Remodelling a minibinder against a HAD family hydrolase

The target, a HAD family hydrolase from Actinomycetota: MPPVAILDIDGTLADSNYQHTIAWYRALRQQGLTYPLWQIHRRIGMGGEKLIADLAGEDVEREHGDAVRAAEKPLYLELILEVAPIPGARDLVEELKDRGHRVVLASSAKSDEVDHFLDLLGLREIVDGWTTGDDVEETKPAPDPIEAALASVDAADGRSAGVLVGDSIWDCESARRAGIESIGVLTGGFAAERLREAGAACVFESLVDLRTRLDETPLGRSRPAR

The starting binder, 94 residues long: SEDEIREAIIEALEDKLEEKFEEIEENYSTEKVEELKEIVEELLKTKKNSEHRQYYRVIKMLAKLALETDDLVEAKDTIKLAKKIFERLMAVRQ

Here is the predicted structure of the unmutated complex.
Amino acid sequence: MPPVAILDIDGTLADSNYQHTIAWYRALRQQGLTYPLWQIHRRIGMGGEKLIADLAGEDVEREHGDAVRAAEKPLYLELILEVAPIPGARDLVEELKDRGHRVVLASSAKSDEVDHFLDLLGLREIVDGWTTGDDVEETKPAPDPIEAALASVDAADGRSAGVLVGDSIWDCESARRAGIESIGVLTGGFAAERLREAGAACVFESLVDLRTRLDETPLGRSRPAR
Amino acid sequence: SEDEIREAIIEALEDKLEEKFEEIEENYSTEKVEELKEIVEELLKTKKNSEHRQYYRVIKMLAKLALETDDLVEAKDTIKLAKKIFERLMAVRQ
Repeated sequence: MPPVAILDIDGTLADSNYQHTIAWYRALRQQGLTYPLWQIHRRIGMGGEKLIADLAGEDVEREHGDAVRAAEKPLYLELILEVAPIPGARDLVEELKDRGHRVVLASSAKSDEVDHFLDLLGLREIVDGWTTGDDVEETKPAPDPIEAALASVDAADGRSAGVLVGDSIWDCESARRAGIESIGVLTGGFAAERLREAGAACVFESLVDLRTRLDETPLGRSRPAR
Repeated sequence: SEDEIREAIIEALEDKLEEKFEEIEENYSTEKVEELKEIVEELLKTKKNSEHRQYYRVIKMLAKLALETDDLVEAKDTIKLAKKIFERLMAVRQ
């Protein structure tokens, strides 16, 4: 039985990590705070409630956290129209479906934003499901987003093993805590070594590279008919 | 034709949306932002071009964020961003 393919959207299928990074940078600047973009980028994929404390410490989180998070949302939305699909995103999903995988999109974004990406990527009629940030109690690196994605399809066909495809160390850590394998892609700007250290079973430069080499991954090693 | 009627409806709704942005700029209220959101929702139902629909989806999301904040300055700034998105769409449609 093929495993469920759980695909992150931001940084994995949609080239959005740097727009998020700039939105956080600008939100912090509105509070008179400046942090290098590369330090902010390394935290993209964390829940926003965790990002500021991790980046800037508990005093900054206490004094500025709510204001920065409130400002980041509209600043990101101003940039979202510039976000393009990562090359090969739709082809990868189609190949996974052709191989018999259930495909679930996992996202921390609100439902309207996920609707935007479903249309941008052309995936609404192809995937078996998706989750939004409204579906989980804890954000990455907690396992909750992965558990929600698995639950979204387990009610339809019973229990299935999952494999995560993600771009960030937070994806890989979330998969590890949930007890599933992960495949890293470089599309979000995280270094391959960092993804492997966080638990990625394998790492590919692009979605095209991953698609052509699926047989080398947990998504290509299907078990015999049961 | 149906296409000509649809385009006339879209143009009328876009004119109403522009007027609503001006009304909000003069005197902000959550009621006016709700009305702006309703106009955008009607445009989303009527407009068939998927690229242009994404602009209205973003305007809708910004309107919803403005309604969720208690900070008047943040709400007004958010609607100014929504207006910028609308102006970008109008320039592209030329």

The binder's third and fourth helices lay against a largely helical site. There the target offered a nonpolar patch (Pro74, Leu77 and Leu81) with Lys73 and Glu78 beside it, and a more polar stretch containing Asp112, Glu113, His116 and Asp119. All structures and binding effects described here were computed, not measured. Each variant was built on the running best, initially the starting binder, and mutations always refer to the binder.

1. p.Tyr55Asp+p.Leu65Phe+p.Ile85Pro. Tyr55 and Ile85 had rested on target Leu81, and Leu65 on target Lys73, Pro74 and Leu77. Scoring this variant suggested much poorer binding. Asp55 scarcely reached target Leu81, and Phe65 exchanged target Leu77 for Ala70. A charge beside a nonpolar patch and a proline within a helix were both plausible liabilities.

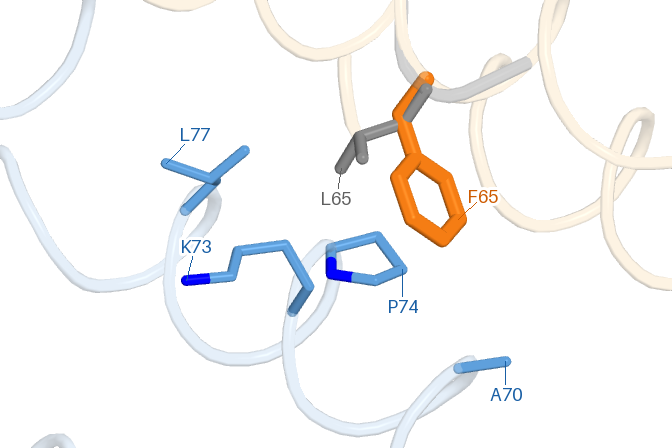
The p.Leu65Phe mutation near target Ala70, Lys73, Pro74 and Leu77, with the old side chain gray, the new one orange and target residues blue. Dashes in these pictures mark polar contacts in a single prediction; the text follows the consensus of the predictions, so the two can differ.

2. p.Arg57His+p.Met61Trp+p.Leu81Met. Arg57 had touched target His116 and paired with Asp119, Met61 had spanned target Leu77, Asp112 and Glu113, and binder Leu81 had met target Pro74 and Glu78. This binder was expected to bind far less avidly than the running best. His57 hydrogen-bonded to target Asp119, Trp61 kept the same partners, and Met81 lost target Glu78. These modest changes did not explain so large a decline.

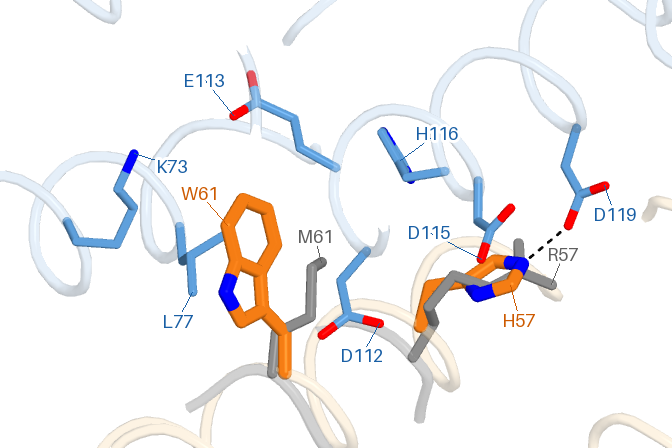
The p.Met61Trp and p.Arg57His mutations near target Leu77, Asp112, Glu113, His116 and Asp119.

3. p.Tyr55His+p.Val58Ala+p.Leu62Ile. Tyr55 had contacted target Leu81, Val58 target Leu77 and Leu81, and Leu62 target Pro74 and Leu77. Computationally, the variant bound unfavorably compared with the running best. His55 held its contact, but Ala58 lost target Leu77 and Ile62 lost target Pro74, suggesting thinner coverage of the nonpolar patch.

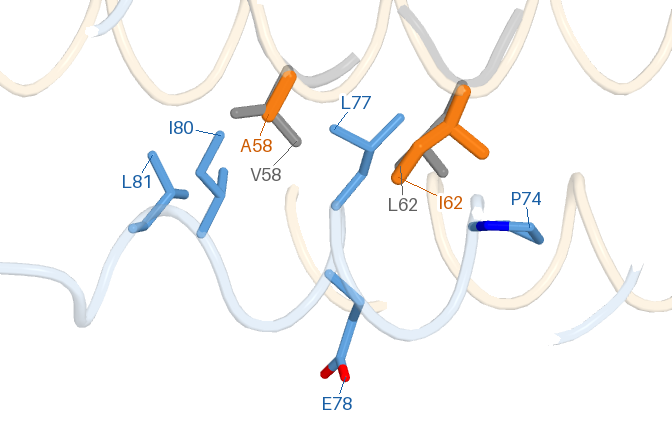
The p.Val58Ala and p.Leu62Ile mutations near target Pro74, Leu77 and Leu81.

4. p.Arg53Ala+p.Tyr55Leu+p.Lys64Arg. Arg53 had lacked a steady partner, Tyr55 had leaned on target Leu81, and Lys64 had formed a salt bridge with target Asp112. With these mutations, predicted binding came out far weaker. The binder could not be placed reliably, leaving no contacts to explain the result.

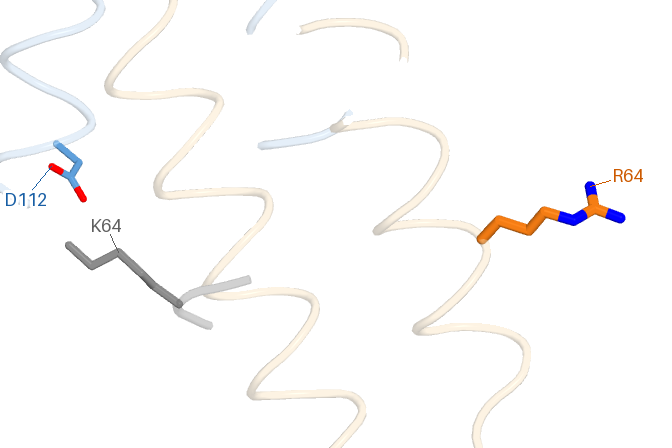
The p.Lys64Arg mutation near target Asp112, with the variant laid onto the earlier design's pose.

5. p.Gln54Thr+p.Val58Trp+p.Leu81Tyr. Gln54 had hydrogen-bonded to target His116, Val58 had sat on target Leu77 and Leu81, and binder Leu81 on target Pro74 and Glu78. Scoring pointed to much poorer binding, and no dependable pose emerged. Large rings replacing compact aliphatic side chains may have crowded the interface.

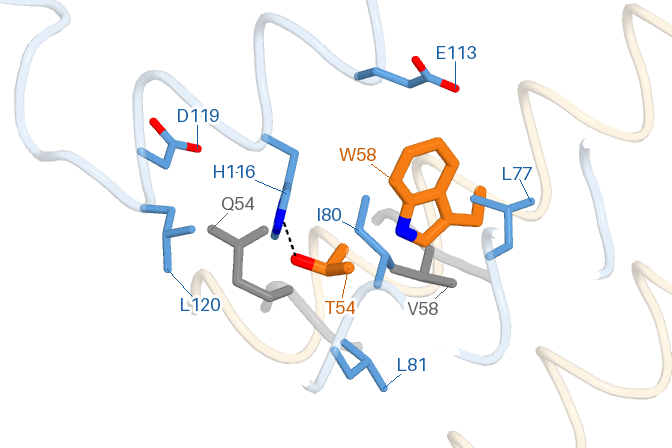
The p.Val58Trp and p.Gln54Thr mutations near target Leu77, Leu81 and His116.

6. p.Lys64Arg+p.Leu65Phe+p.Arg88Val. Lys64 had paired with target Asp112, Leu65 had covered target Lys73, Pro74 and Leu77, and Arg88 had hydrogen-bonded to the backbone of target Glu78. The variant was predicted to bind far less avidly. Arg64 preserved the salt bridge, but Val88 found no partner, Phe65 again reached target Ala70 instead of Leu77, and the binder shifted. The ring may have been hard to accommodate.

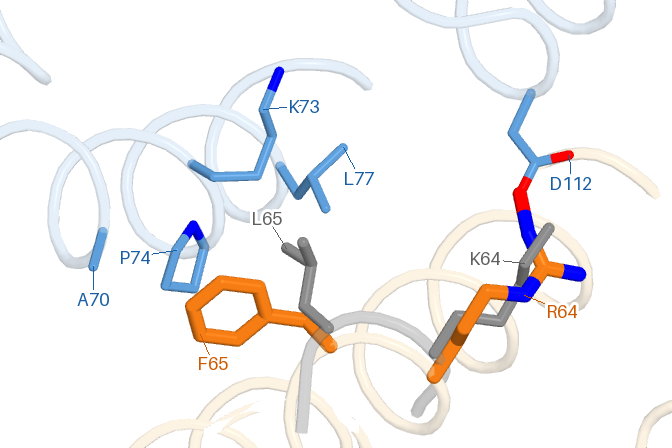
The p.Leu65Phe and p.Lys64Arg mutations near target Ala70, Lys73, Pro74, Leu77 and Asp112.

7. p.Val58Ala+p.Glu74Ile+p.Leu81Met. Val58 and binder Leu81 had both lain on the nonpolar patch, while Glu74 had only grazed target Ala70. Computationally, this binder compared very unfavorably with the running best. Its placement was uncertain, perhaps because both patch contacts were disturbed together.

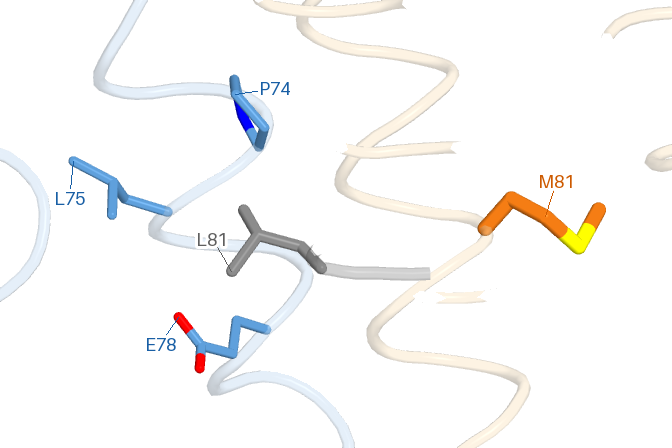
The p.Leu81Met mutation near target Pro74, Leu75 and Glu78, with the variant laid onto the earlier design's pose.

8. p.Val58Phe+p.Glu68Ile+p.Lys84Thr. Val58 had touched target Leu77 and Leu81, Glu68 had paired with target Lys110, and Lys84 had brushed target Glu78. Modelled binding came out much weaker, with no trustworthy pose. As with tryptophan earlier, position 58 may have lacked room for a ring, although the accompanying mutations could also have contributed.

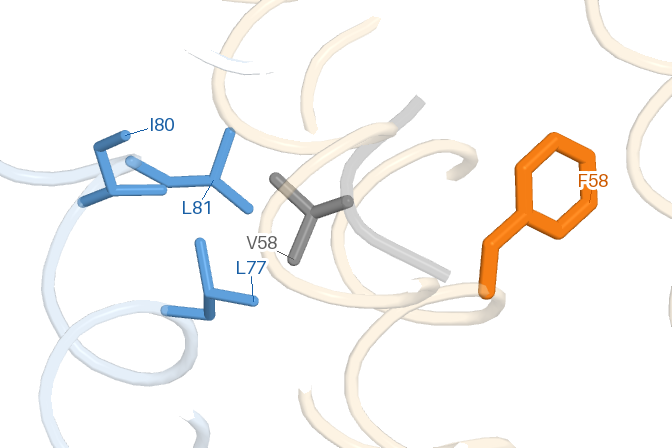
The p.Val58Phe mutation near target Leu77, Ile80 and Leu81, with the variant laid onto the earlier design's pose.

9. p.Gln54Tyr+p.Thr78Val+p.Lys84Tyr. Gln54 had bonded to target His116, while Thr78 and Lys84 had only skimmed target Pro74 and Glu78, respectively. Scoring suggested far poorer binding. No convincing arrangement was found, so the cause remained unclear, though a rigid ring may have suited position 54 less than a flexible polar chain.

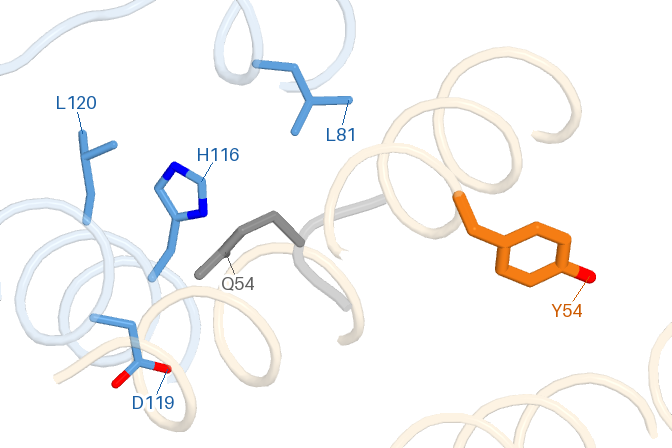
The p.Gln54Tyr mutation near target Leu81, His116, Asp119 and Leu120, with the variant laid onto the earlier design's pose.

10. p.Arg57Leu+p.Lys60Tyr+p.Arg88Met. Arg57 had engaged target His116 and Asp119, Lys60 had hardly touched target Asp112, and Arg88 had bonded to the backbone of target Glu78. This binder was expected to bind less avidly than the running best. Leu57 lay against target Asp115 and His116, Tyr60 added little, and Met88 had no lasting contact. Binder Arg53 now paired with target Asp115 and Asp119, perhaps only partly offsetting the positive charge removed near acidic residues.

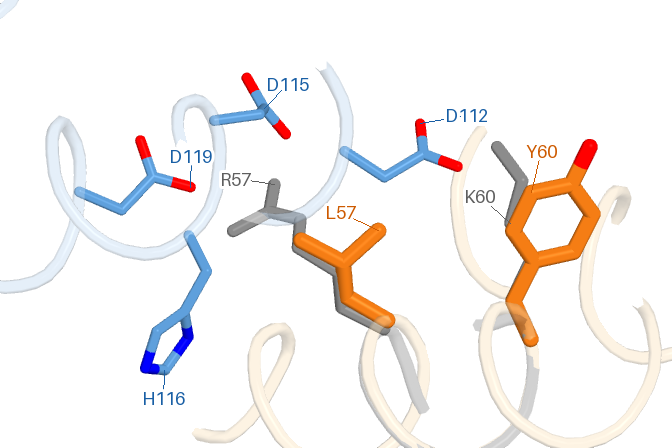
The p.Arg57Leu and p.Lys60Tyr mutations near target Asp112, Asp115, His116 and Asp119.

11. p.Arg53Glu+p.Gln54Tyr+p.Leu62Phe. Arg53 had made no steady contact, Gln54 had met target His116, and Leu62 target Pro74 and Leu77. Computationally, the variant bound much less favorably, and its pose was unresolved. Glu53 may have been repelled by target Asp119, and tyrosine at 54 was again a suspect.

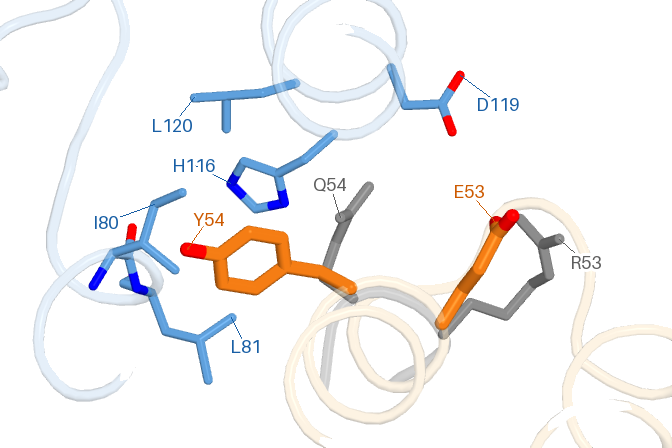
The p.Gln54Tyr and p.Arg53Glu mutations near target His116, Asp119 and Leu120, with the variant laid onto the earlier design's pose.

12. p.Leu65Val+p.Lys84His+p.Ile85Arg. Leu65 had contacted target Lys73, Pro74 and Leu77, Lys84 had grazed target Glu78, and Ile85 had covered target Leu81. With these mutations, predicted binding came out far weaker. Val65 fell short of target Leu77, His84 had no partner, and Arg85 made only glancing contact. Binder Leu81 and Arg88 also let go of target Glu78, suggesting that the fourth helix had loosened.

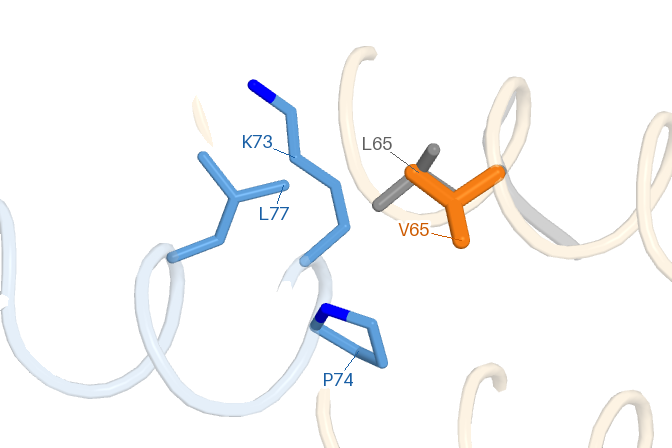
The p.Leu65Val mutation near target Lys73, Pro74 and Leu77.

13. p.Leu65Ile+p.Leu81Glu+p.Ile85Ser. Leu65 and Ile85 had flanked the nonpolar patch, and binder Leu81 had rested on target Pro74 and Glu78. Scoring indicated poorer binding. Ile65 retained only target Lys73, Ser85 scarcely touched the target, and Glu81 brought a negative charge close to target Glu78. Repulsion and lost packing probably outweighed a new salt bridge between binder Arg88 and that glutamate.

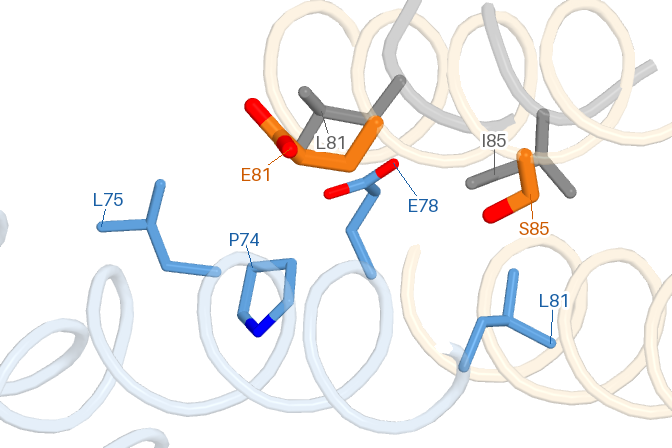
The p.Leu81Glu and p.Ile85Ser mutations near target Pro74, Glu78 and Leu81.

14. p.Val40Ala+p.Glu74Phe+p.Lys84Arg. Val40, in the second helix, had made no steady target contact, while Glu74 and Lys84 had just brushed target Ala70 and Glu78, respectively. The variant was predicted to bind more avidly and became the running best. Phe74 settled on target Ala70 and Pro74, Arg84 formed a salt bridge with target Glu78, and Ala40 stayed out of contact. Binder Arg53 also paired with target Asp119, while binder Leu65 lost target Leu77. A ring on nonpolar surface and a longer reach toward an acid both plausibly helped, though neither was tested alone.

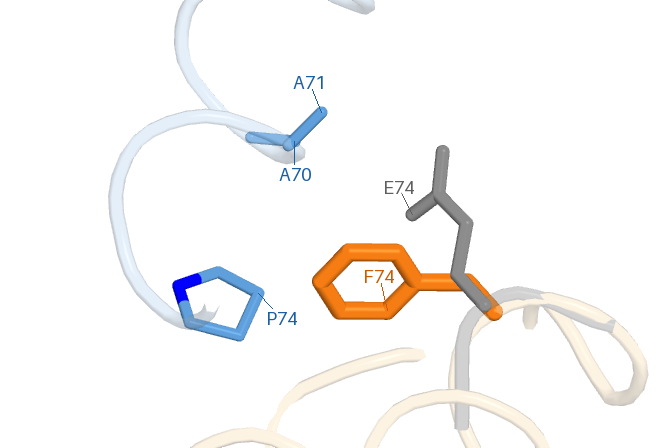
The p.Glu74Phe mutation near target Ala70, Ala71 and Pro74.

15. p.Arg57Tyr+p.Leu62Lys+p.Lys64Gln. Arg57 had engaged target Asp115, His116 and Asp119, Leu62 target Pro74 and Leu77, and Lys64 target Asp112. Computationally, this binder fared far worse than the new running best. The pose moved: Tyr57 met target Ile80, Glu113 and His116, Lys62 paired with target Glu78, Gln64 had no partner, and binder Phe74 lost its packing. A charge in the nonpolar center may have displaced the binder.

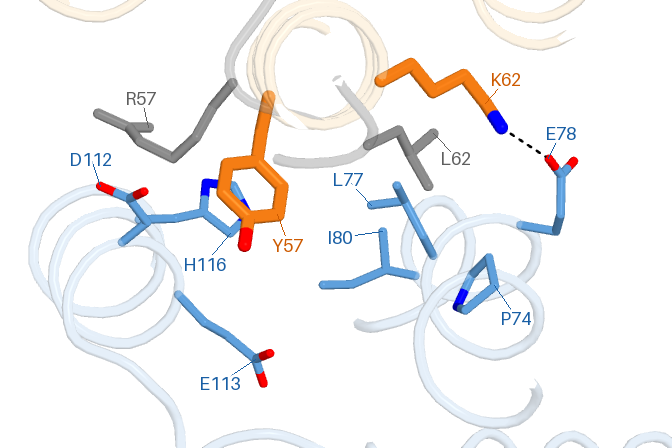
The p.Arg57Tyr and p.Leu62Lys mutations near target Pro74, Leu77, Glu78, Ile80, Glu113 and His116.

16. p.Ser50Ala+p.Gln54Arg+p.Arg57Thr. Ser50 had lacked a steady contact, and Gln54 had lain against target His116. Arg57 had paired with target Asp119 but also sat near the like-charged target Arg124. Predicted binding came out stronger, and this variant became the running best. Arg54 stretched across target Leu81, His116, Asp119 and Leu120, hydrogen-bonding to the histidine. Ala50 touched target Asp119, and Thr57 touched target Asp112 and His116. The long, flexible arginine probably filled this surface better from position 54, perhaps helped by a smaller neighbor at 57, but the contributions could not be separated.

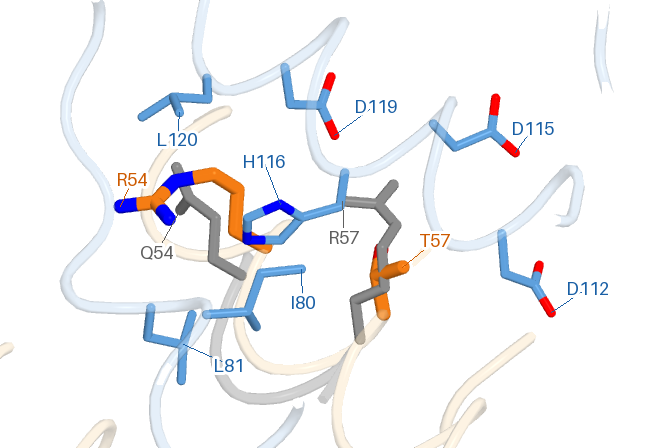
The p.Gln54Arg and p.Arg57Thr mutations near target Leu81, Asp112, His116, Asp119 and Leu120.

17. p.Lys60Arg+p.Met61Lys+p.Leu81Gly. Lys60 had by now formed a salt bridge with target Asp112, Met61 had spanned target Leu77, Asp112 and Glu113, and binder Leu81 had met target Pro74 and Glu78. Scoring suggested much poorer binding. Arg60 kept the bridge, but Lys61 lost target Glu113 and Gly81 made almost no contact. Glycine probably left a gap and may have destabilized its helix.

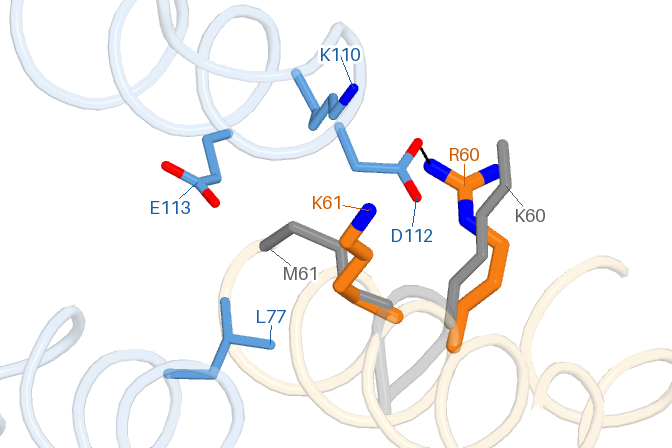
The p.Met61Lys and p.Lys60Arg mutations near target Leu77, Asp112 and Glu113.

18. p.Val58Ala+p.Leu62Phe+p.Lys64Gln. Val58 had covered target Leu77 and Leu81, Leu62 target Pro74 and Leu77, and Lys64 had paired with target Asp112. This binder was expected to bind less avidly than the running best. Phe62 additionally reached target Glu78, but Ala58 and Gln64 lost their contacts, and binder Leu81 left target Pro74. The larger ring apparently could not make up for the lost packing and salt bridge.

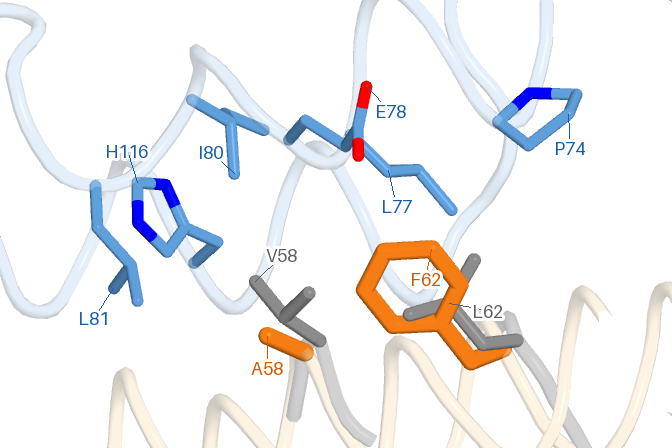
The p.Leu62Phe and p.Val58Ala mutations near target Pro74, Leu77, Glu78 and Leu81.

The best design overall was variant 16, which carried p.Val40Ala+p.Ser50Ala+p.Gln54Arg+p.Arg57Thr+p.Glu74Phe+p.Lys84Arg. It was predicted to bind far better than the starting binder, with a confidently modelled interface.

Its sequence: SEDEIREAIIEALEDKLEEKFEEIEENYSTEKVEELKEIAEELLKTKKNAEHRRYYTVIKMLAKLALETDDLVFAKDTIKLAKRIFERLMAVRQ

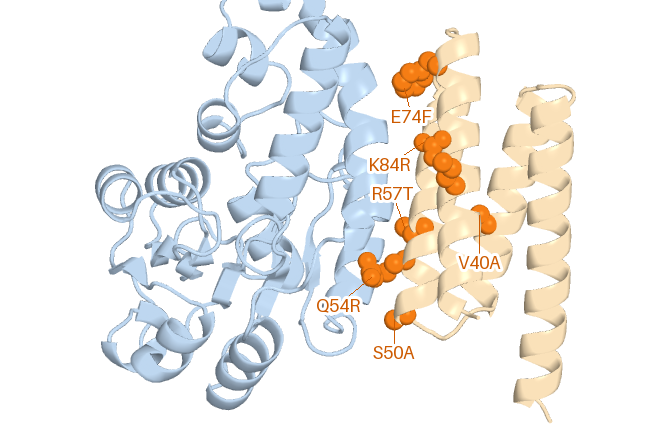
The whole final complex, with the target pale blue, the binder pale orange and side chains that differ from the start as orange spheres.

The predictions favored preserving a nonpolar center and extending contacts around it. Binder Tyr55, Val58, Met61, Leu62, Leu65, Leu81 and Ile85 covered the target's Pro74, Leu77 and Leu81 patch, and every variant that altered one of them was predicted to bind worse. Position 58 appeared to need a side chain of about valine's size, since variants with alanine or an aromatic ring there all lost ground.

At the edges, the predictions favored phenylalanine at binder position 74 over target Ala70 and Pro74, and arginine at 54 along target His116 and Leu120, accompanied by small residues at 50 and 57. They also favored positive side chains facing the target's acids: binder Arg84 toward Glu78, Lys60 and Lys64 toward Asp112, and Arg53 toward Asp119. Because mutations came in groups, these preferences remained inferences. The changes to avoid appeared to be added charges or bulky rings in the center, acids facing target Glu78 or Asp119, and proline or glycine within the contacting helices.